# Substitutions in a nanobody designed against citrate lyase acyl carrier protein

Target, bacterial citrate lyase acyl carrier protein: MNIKKQAISGTLLSNDCLVAIEPGDGDIEIQIESIVKDAFGDQIEKAIREKLSEMNIVSCRVKIEDKGALDCTIKARVEVAVNRSYE

Starting nanobody: QVQLVESGGGLVQTGGSLRLSCAASGRTLDDYFVGWFRQAPGKEREFVSSIIVSNGWTFYANSVKGRFTISRDNAKNTVYLQMNSLKAEDTAVYYCAAVELADVDSASFGEDAYWGQGTQVTVSS

A model of the two together, with the target as the first chain:
Amino acid sequence: MNIKKQAISGTLLSNDCLVAIEPGDGDIEIQIESIVKDAFGDQIEKAIREKLSEMNIVSCRVKIEDKGALDCTIKARVEVAVNRSYE
Amino acid sequence: QVQLVESGGGLVQTGGSLRLSCAASGRTLDDYFVGWFRQAPGKEREFVSSIIVSNGWTFYANSVKGRFTISRDNAKNTVYLQMNSLKAEDTAVYYCAAVELADVDSASFGEDAYWGQGTQVTVSS
Repeated sequence: MNIKKQAISGTLLSNDCLVAIEPGDGDIEIQIESIVKDAFGDQIEKAIREKLSEMNIVSCRVKIEDKGALDCTIKARVEVAVNRSYE
Repeated sequence: QVQLVESGGGLVQTGGSLRLSCAASGRTLDDYFVGWFRQAPGKEREFVSSIIVSNGWTFYANSVKGRFTISRDNAKNTVYLQMNSLKAEDTAVYYCAAVELADVDSASFGEDAYWGQGTQVTVSS
């Protein structure tokens, strides 16, 4: 499935994240803003890429503003955003 | 509750520019996801551009990327859409809409969104 439009999932509350997704140019680009970026930025990116791979997404742009979300929360927000991008 | 008023529409020739304004009252837009939509006669309303006011993230439909720019002025509680290199297919009524960020998961710009009245943009050749 290809991302057809921008979509957003999540909140900017503590322990949550806001995820935005939009169509890409043939690859996956991820922009991360996080209160724990220095310590966990690679882990956040990995969670996003794992969920995108599970959903067979090969081209998109993702922006995430993380307020300390668990990996499972990040993955859930990514999945919702992807699903809304098909609507 | 927030009220939105669009302005800045009008008649312009192909290649021209217009700036639309979406002025908000009642609530600050800081907690809102704000978007511009347009509807041409006989067509469904379509997404044009949006901005998350709190962090300044912007989004664009592919048809307007590189030509339109969304921005904000928090002091005026206003979101703008700068439209450059206008084409005949940009002719439509342009609507501003706002949704609280906490509601983004449950609804996009739909029934739970606050909508303005619209402003007409007409691009002539």

The site centers on target strand residues I8, L18, A20 and K63 to E65, bordered by loop residues such as Q6 and helical R84. The nanobody initially meets it through CDR1, CDR2 and CDR3. Numbering is sequential along each chain, and residues belong to the nanobody unless labeled as the target's. All structures are computed, and every statement about binding rests on a prediction rather than a measurement. Each trial modifies the incumbent, the best design so far, and is compared with it.

## 1. F59Y/S106R

F59 in CDR2 rests against target Q6, I8 and A20, while S106 in CDR3 grazes target R84. The pair is predicted to be damaging and is dropped. No reliable binding arrangement emerges, so neither the added hydroxyl nor the added charge can be singled out.

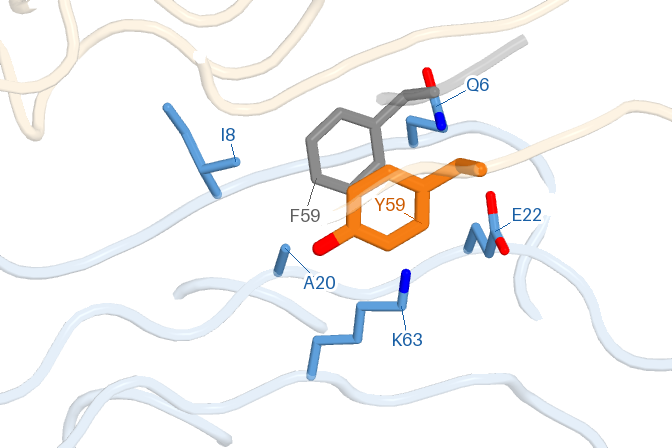
F59Y near target Q6, I8, A20, E22 and K63, with the old side chain gray, the new one orange and target residues blue. These views use one predicted model apiece and draw its polar contacts as dashes; the discussion ignores those that don't recur across predictions.

## 2. F33I/D105G

F33 in CDR1 contacts target I8. D105 in CDR3 forms a salt bridge with target R77 and hydrogen bonds involving the backbone with target G10 and R84. The variant comes out behind in the prediction and is set aside. Its placement is uncertain, and the loss of the ring cannot be separated from that of the carboxylate.

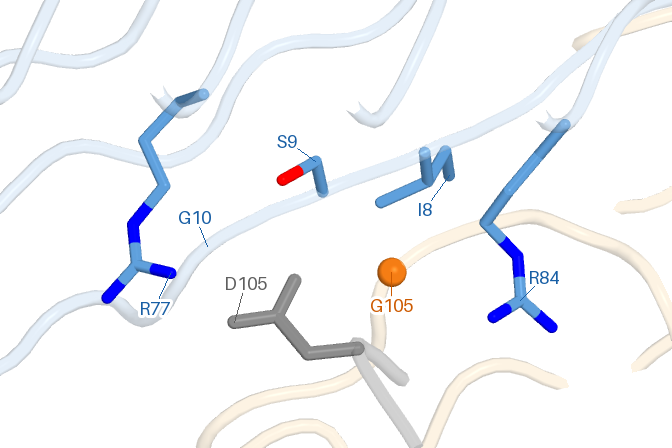
D105G, overlaid on the earlier pose, near target I8, G10, R77 and R84.

## 3. S50Q

S50 in CDR2 lies at the edge of target Q6. Glutamine is predicted to be tolerated, with no clear gain, so serine stays. Q50 only brushes target I8, apparently trading one marginal contact for another.

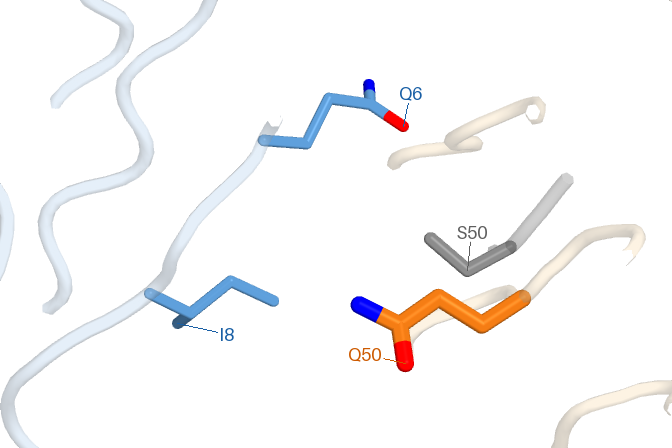
S50Q beside target Q6 and I8.

## 4. D105S/S106G

D105 engages target G10, R77 and R84, and S106 has a faint contact with the last of these. Predicted affinity is higher, and the variant becomes the incumbent. The salt bridge disappears, but both new residues make backbone hydrogen bonds with target R84. In the shifted pose, S50 bonds to target Q6, W57 bonds to target E33, and L101 meets target I8. Smaller residues may let CDR3 settle more closely.

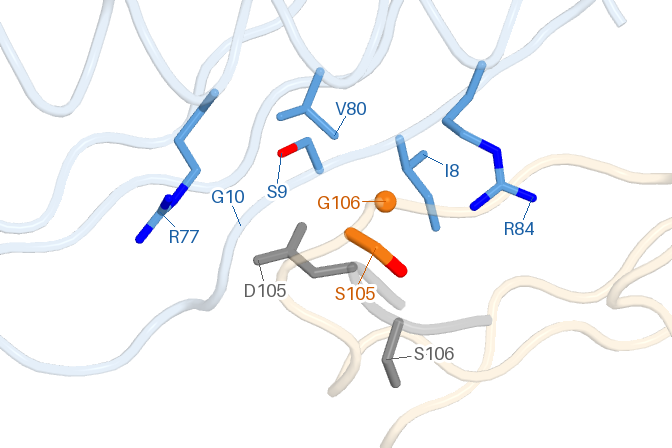
D105S/S106G near target I8, G10, R77 and R84.

## 5. S50G

S50 now hydrogen-bonds to target Q6. Glycine is predicted to destabilize the complex severely and is rejected. No dependable pose remains. Since glutamine was tolerated earlier, the cost may reflect a loss of local structural support as well as of the bond.

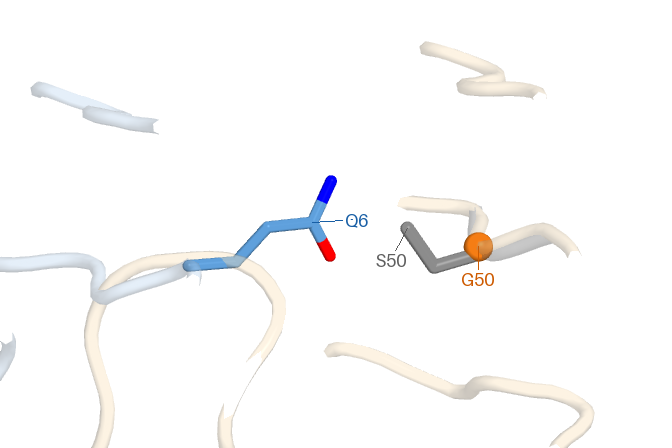
S50G, overlaid on the earlier pose, beside target Q6.

## 6. S54A/E100L/S108N

S54 in CDR2 skims target L12. In CDR3, E100 has no persistent partner and S108 lies against target K5 and A7. The combination is predicted to be advantageous and is carried forward. Contacts at positions 54 and 100 are unchanged, whereas N108 adds hydrogen bonds to target E87 and the backbone of target R84. Its longer amide plausibly suits this polar rim, although the trial does not isolate it.

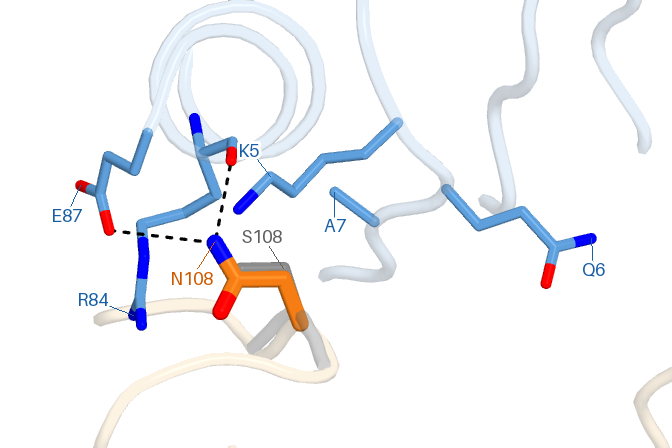
S108N among target K5, Q6, A7, R84 and E87.

## 7. L101Y/S105A/D112R

Within CDR3, L101 contacts target I8, S105 makes a backbone bond with target R84, and D112 forms a salt bridge with that arginine. The set is expected to reduce affinity and is discarded. The pose moves, and all three interactions weaken or vanish, although V104 gains contacts with target I8 and R84. Tyrosine may fit poorly where leucine sat, and the charge reversal may also contribute.

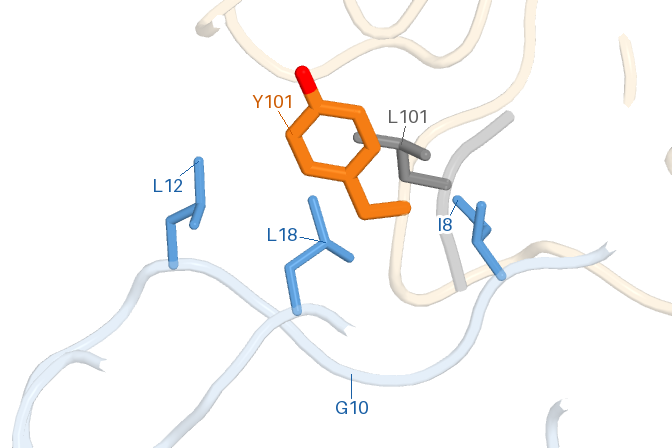
L101Y near target I8, G10, L12 and L18.

## 8. E111R

E111 in CDR3 has no lasting contact with the target. Arginine comes out ahead in the prediction and joins the incumbent. R111 also lacks a partner, but N108 gains a hydrogen bond to target R84. The benefit may be indirect, through loop conformation or overall charge.

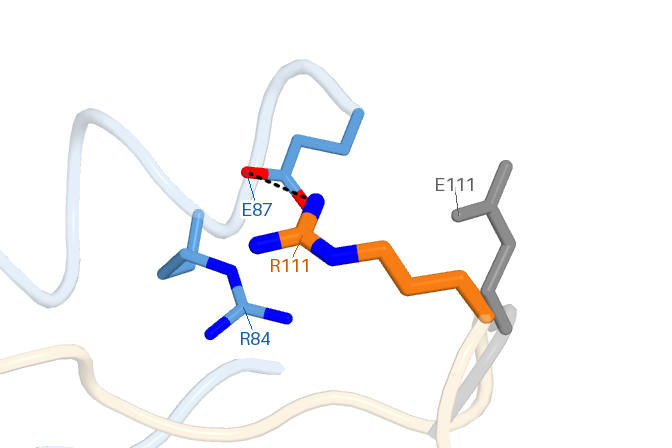
E111R with target R84 and E87.

## 9. W57L/F59L/F109Y

W57 in CDR2 covers target L18, A20 and K63 to E65 and bonds to target E33. F59 contacts target Q6, A20, E22 and K63, and F109 in CDR3 grazes target Q6. Predicted affinity is much lower, and the incumbent stands. The variant cannot be placed with confidence. Leucines probably cannot cover the strand surface as the two rings do, though F109Y may share the cost.

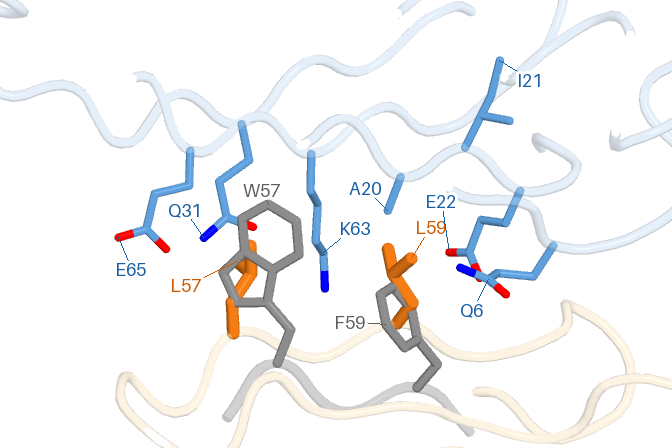
W57L/F59L near target Q6, A20, E22, K63 and E65.

## 10. F33V/A107G

F33 lies against target Q6 and I8. A107 in CDR3 contacts target I8 and shares a backbone hydrogen bond with it. The pair is predicted to be highly damaging and is not kept. In the altered pose, V33 loses steady contact and G107 only skims target Q6 and A7. I52 reaches target I8, but L101 leaves it, suggesting poorer coverage of that hydrophobic residue.

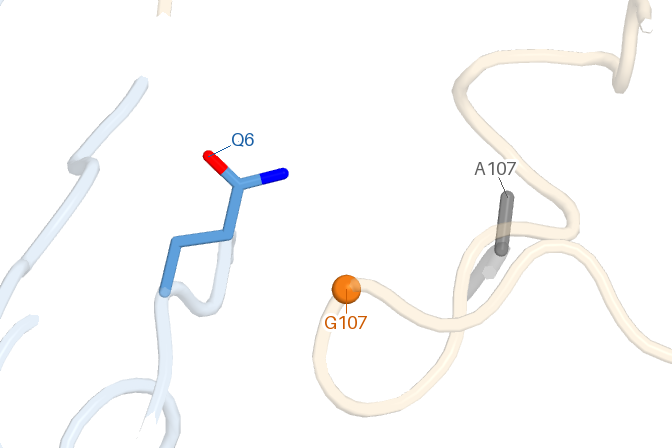
A107G near target Q6, with the old binder overlaid on the new pose.

## 11. F33N/A107M

The same two residues, both touching target I8, here become a polar amide and a long hydrophobic chain. The variant falls far behind in the prediction and is dropped. N33 retains only faint contacts, M107 has no steady ones, and D103 loses its backbone bond with target S9. Methionine may be too long for the space alanine occupies.

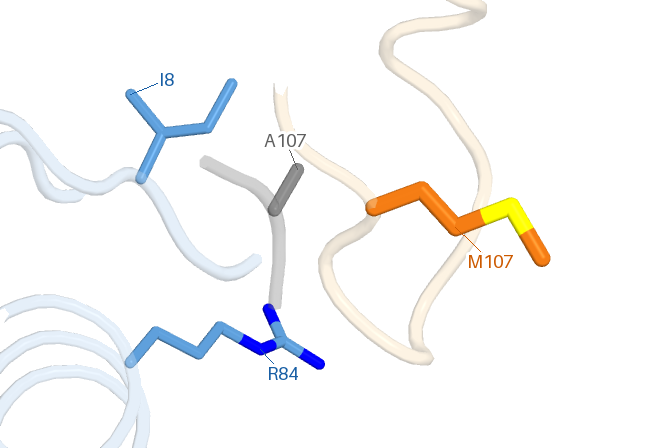
A107M with target I8 and R84.

## 12. A107G

This substitution alone removes the methyl group of A107, which sits against target I8. It is expected to reduce affinity sharply, and alanine is retained. The backbone bond with target I8 disappears, as do those from D103 to target S9 and from S105 to target R84. In this background, alanine seems to hold the loop in place.

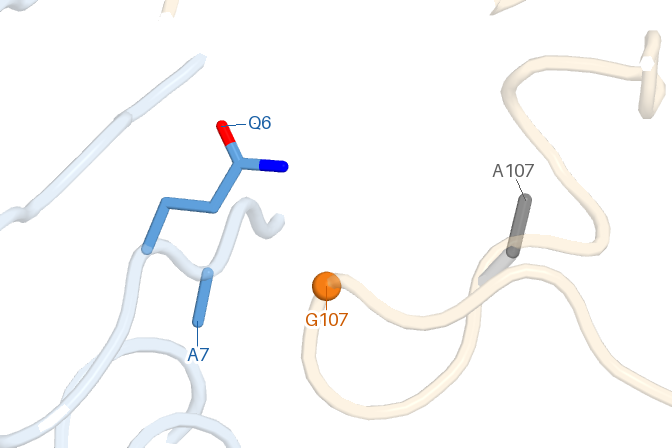
A107G near target Q6 and A7, with the old binder overlaid on the new pose.

## 13. F33V/A107G/D112Y

F33 and A107 both contact target I8, while D112 by now has no steady partner. The three substitutions are predicted to stabilize the complex, and all are adopted. The pose shifts, and G107 pairs its backbone with that of target R84. I52 and F59 move onto target I8, and framework Y60 gains a backbone bond with target Q6. The bonds from S50 to target Q6 and from W57 to target E33 are lost.

Only D112Y distinguishes this variant from trial 10, so it accounts for the reversal in this background. Y112 makes no persistent contact, however, and the mechanism is unclear.

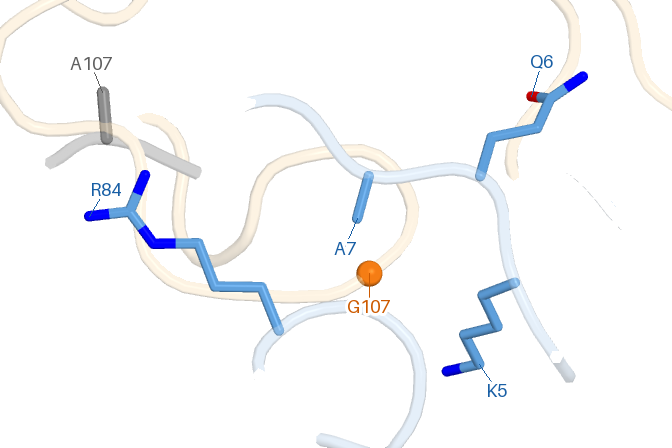
A107G near target K5, Q6, A7 and R84, with the old binder overlaid on the new pose.

## 14. G106T

G106 lightly touches target Q6, A7, R84 and E87. Predicted affinity is far lower with threonine, so glycine stays. T106 has no steady contact, and the bonds from V104 to target R84 and from N108 to target Q6 are lost, despite some gains elsewhere. The loop may need a backbone shape that a branched side chain disfavors.

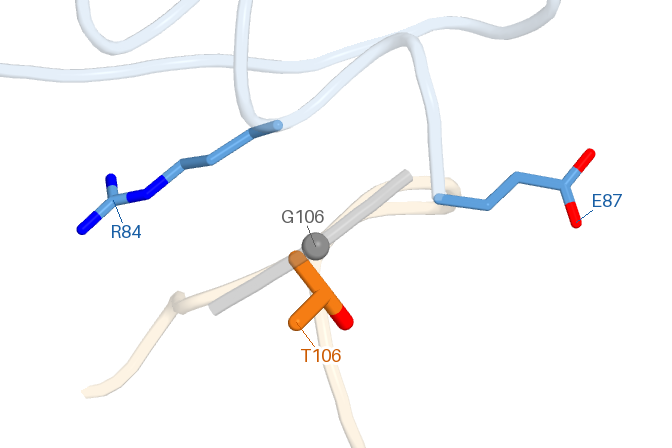
G106T beside target R84 and E87.

## 15. G107D

G107 is bonded backbone to backbone with target R84. Aspartate is predicted to destabilize the complex markedly and is rejected. D107 merely grazes the arginine, forming no salt bridge, and V104 loses its bond there too. Close backbone approach appears to matter more than complementary charge.

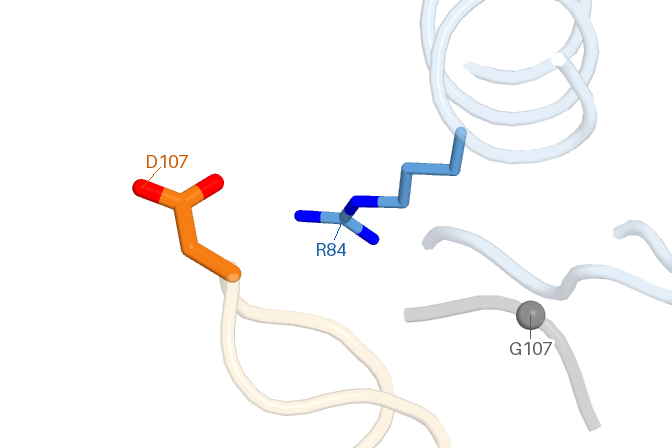
G107D beside target R84, with the old binder overlaid on the new pose.

## 16. F59H/G107N

F59 spans target Q6, I8 and A20, and G107 bonds to target R84. This pair comes out well behind in the prediction and is set aside. H59 keeps only target Q6, N107 loses the bond, and the backbone bonds of Y60, V104 and N108 also go. A more polar ring and a bulkier loop residue could each be responsible.

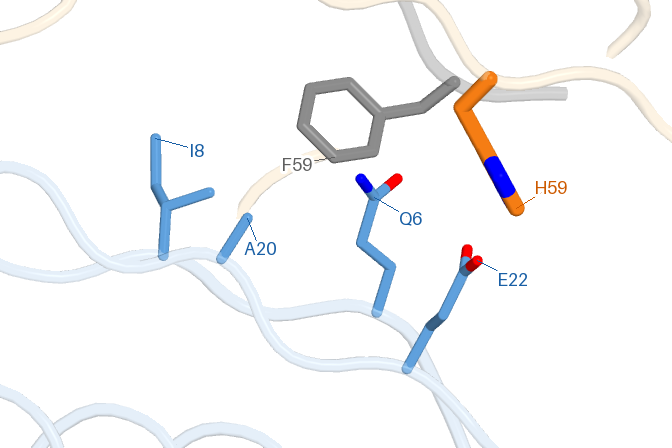
F59H near target Q6, I8, A20 and E22.

## 17. A54Q/V104P

A54 brushes target L12, while V104 in CDR3 contacts target I8 and makes a backbone bond with target R84. The pair is expected to reduce affinity, leaving the incumbent unchanged. Q54 meets target L12 more fully, but P104 only skims target R84, and G107 switches its bond to target I8. Proline restricts the backbone and lacks an amide hydrogen, which may rearrange the loop.

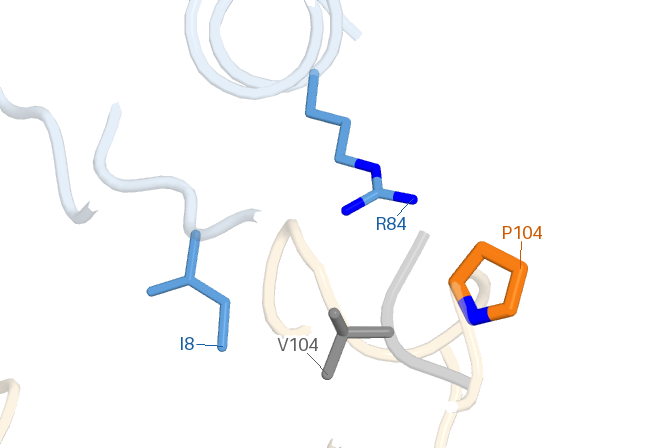
V104P with target I8 and R84.

## 18. N55L/G107T/F109L

N55 in CDR2 contacts target L12 and hydrogen-bonds to target E65. G107 bonds to target R84, and F109 rests against target A7 and I8. The set is predicted to be very damaging and is discarded. L55 stays in contact but cannot make the side-chain bond, T107 loses its backbone bond, and L109 disengages. Any of these losses could contribute.

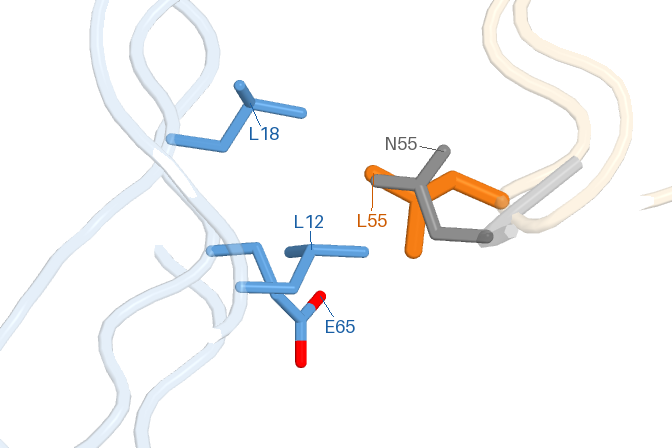
N55L near target L12, L18 and E65.

## 19. F59K/L101Y/G106W

F59 covers target Q6, I8 and A20, L101 touches target L18, and G106 lies close to target A7 and R84. Predicted affinity drops steeply, and none of the substitutions is kept. No credible pose is found. A charge on the hydrophobic patch and added bulk in CDR3 are plausible causes that cannot be separated.

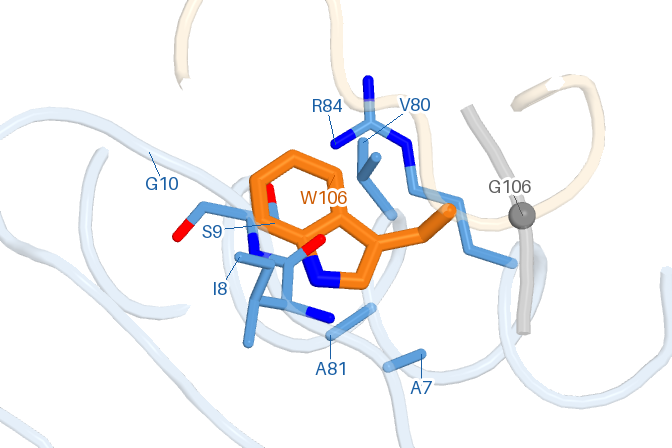
G106W, overlaid on the earlier pose, near target A7, I8, V80, A81 and R84.

## Final design and what the target favors

The best design is that of trial 13, carrying F33V/S54A/E100L/D105S/S106G/A107G/S108N/E111R/D112Y. Its predicted affinity is far higher than that of the start, and its interface is modelled with confidence.

Final nanobody: QVQLVESGGGLVQTGGSLRLSCAASGRTLDDYVVGWFRQAPGKEREFVSSIIVANGWTFYANSVKGRFTISRDNAKNTVYLQMNSLKAEDTAVYYCAAVLLADVSGGNFGRYAYWGQGTQVTVSS

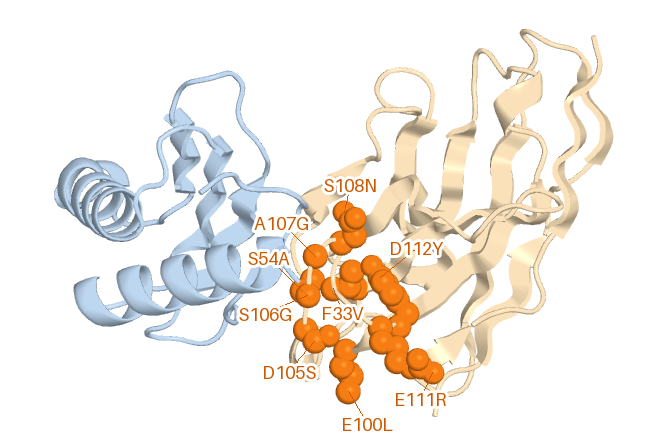
The final complex, with the target pale blue, the nanobody pale orange and side chains that differ from the start as orange spheres.

The predictions favor hydrophobic coverage of target I8, L18 and A20, supplied by aromatic W57, F59 and F109 and aliphatic I52, L101 and V104. At the polar margins, they favor hydrogen bonds from the amides of N55 to target E65 and N108 to target Q6. Backbone bonds complete the interface, linking Y60 and N108 to target Q6, and V104 and G107 to target R84.

In the final pose, glycine is favored at 106 and 107, where every larger replacement fares much worse. Its benefit at 107 depends on context, appearing only alongside F33V and D112Y. R111 and Y112 are favored despite making no steady contact. The predictions argue against glycine at 50 and, less firmly because other substitutions accompanied them, against proline at 104, tyrosine at 101, and smaller or more polar replacements for the interface rings at 57, 59 and 109.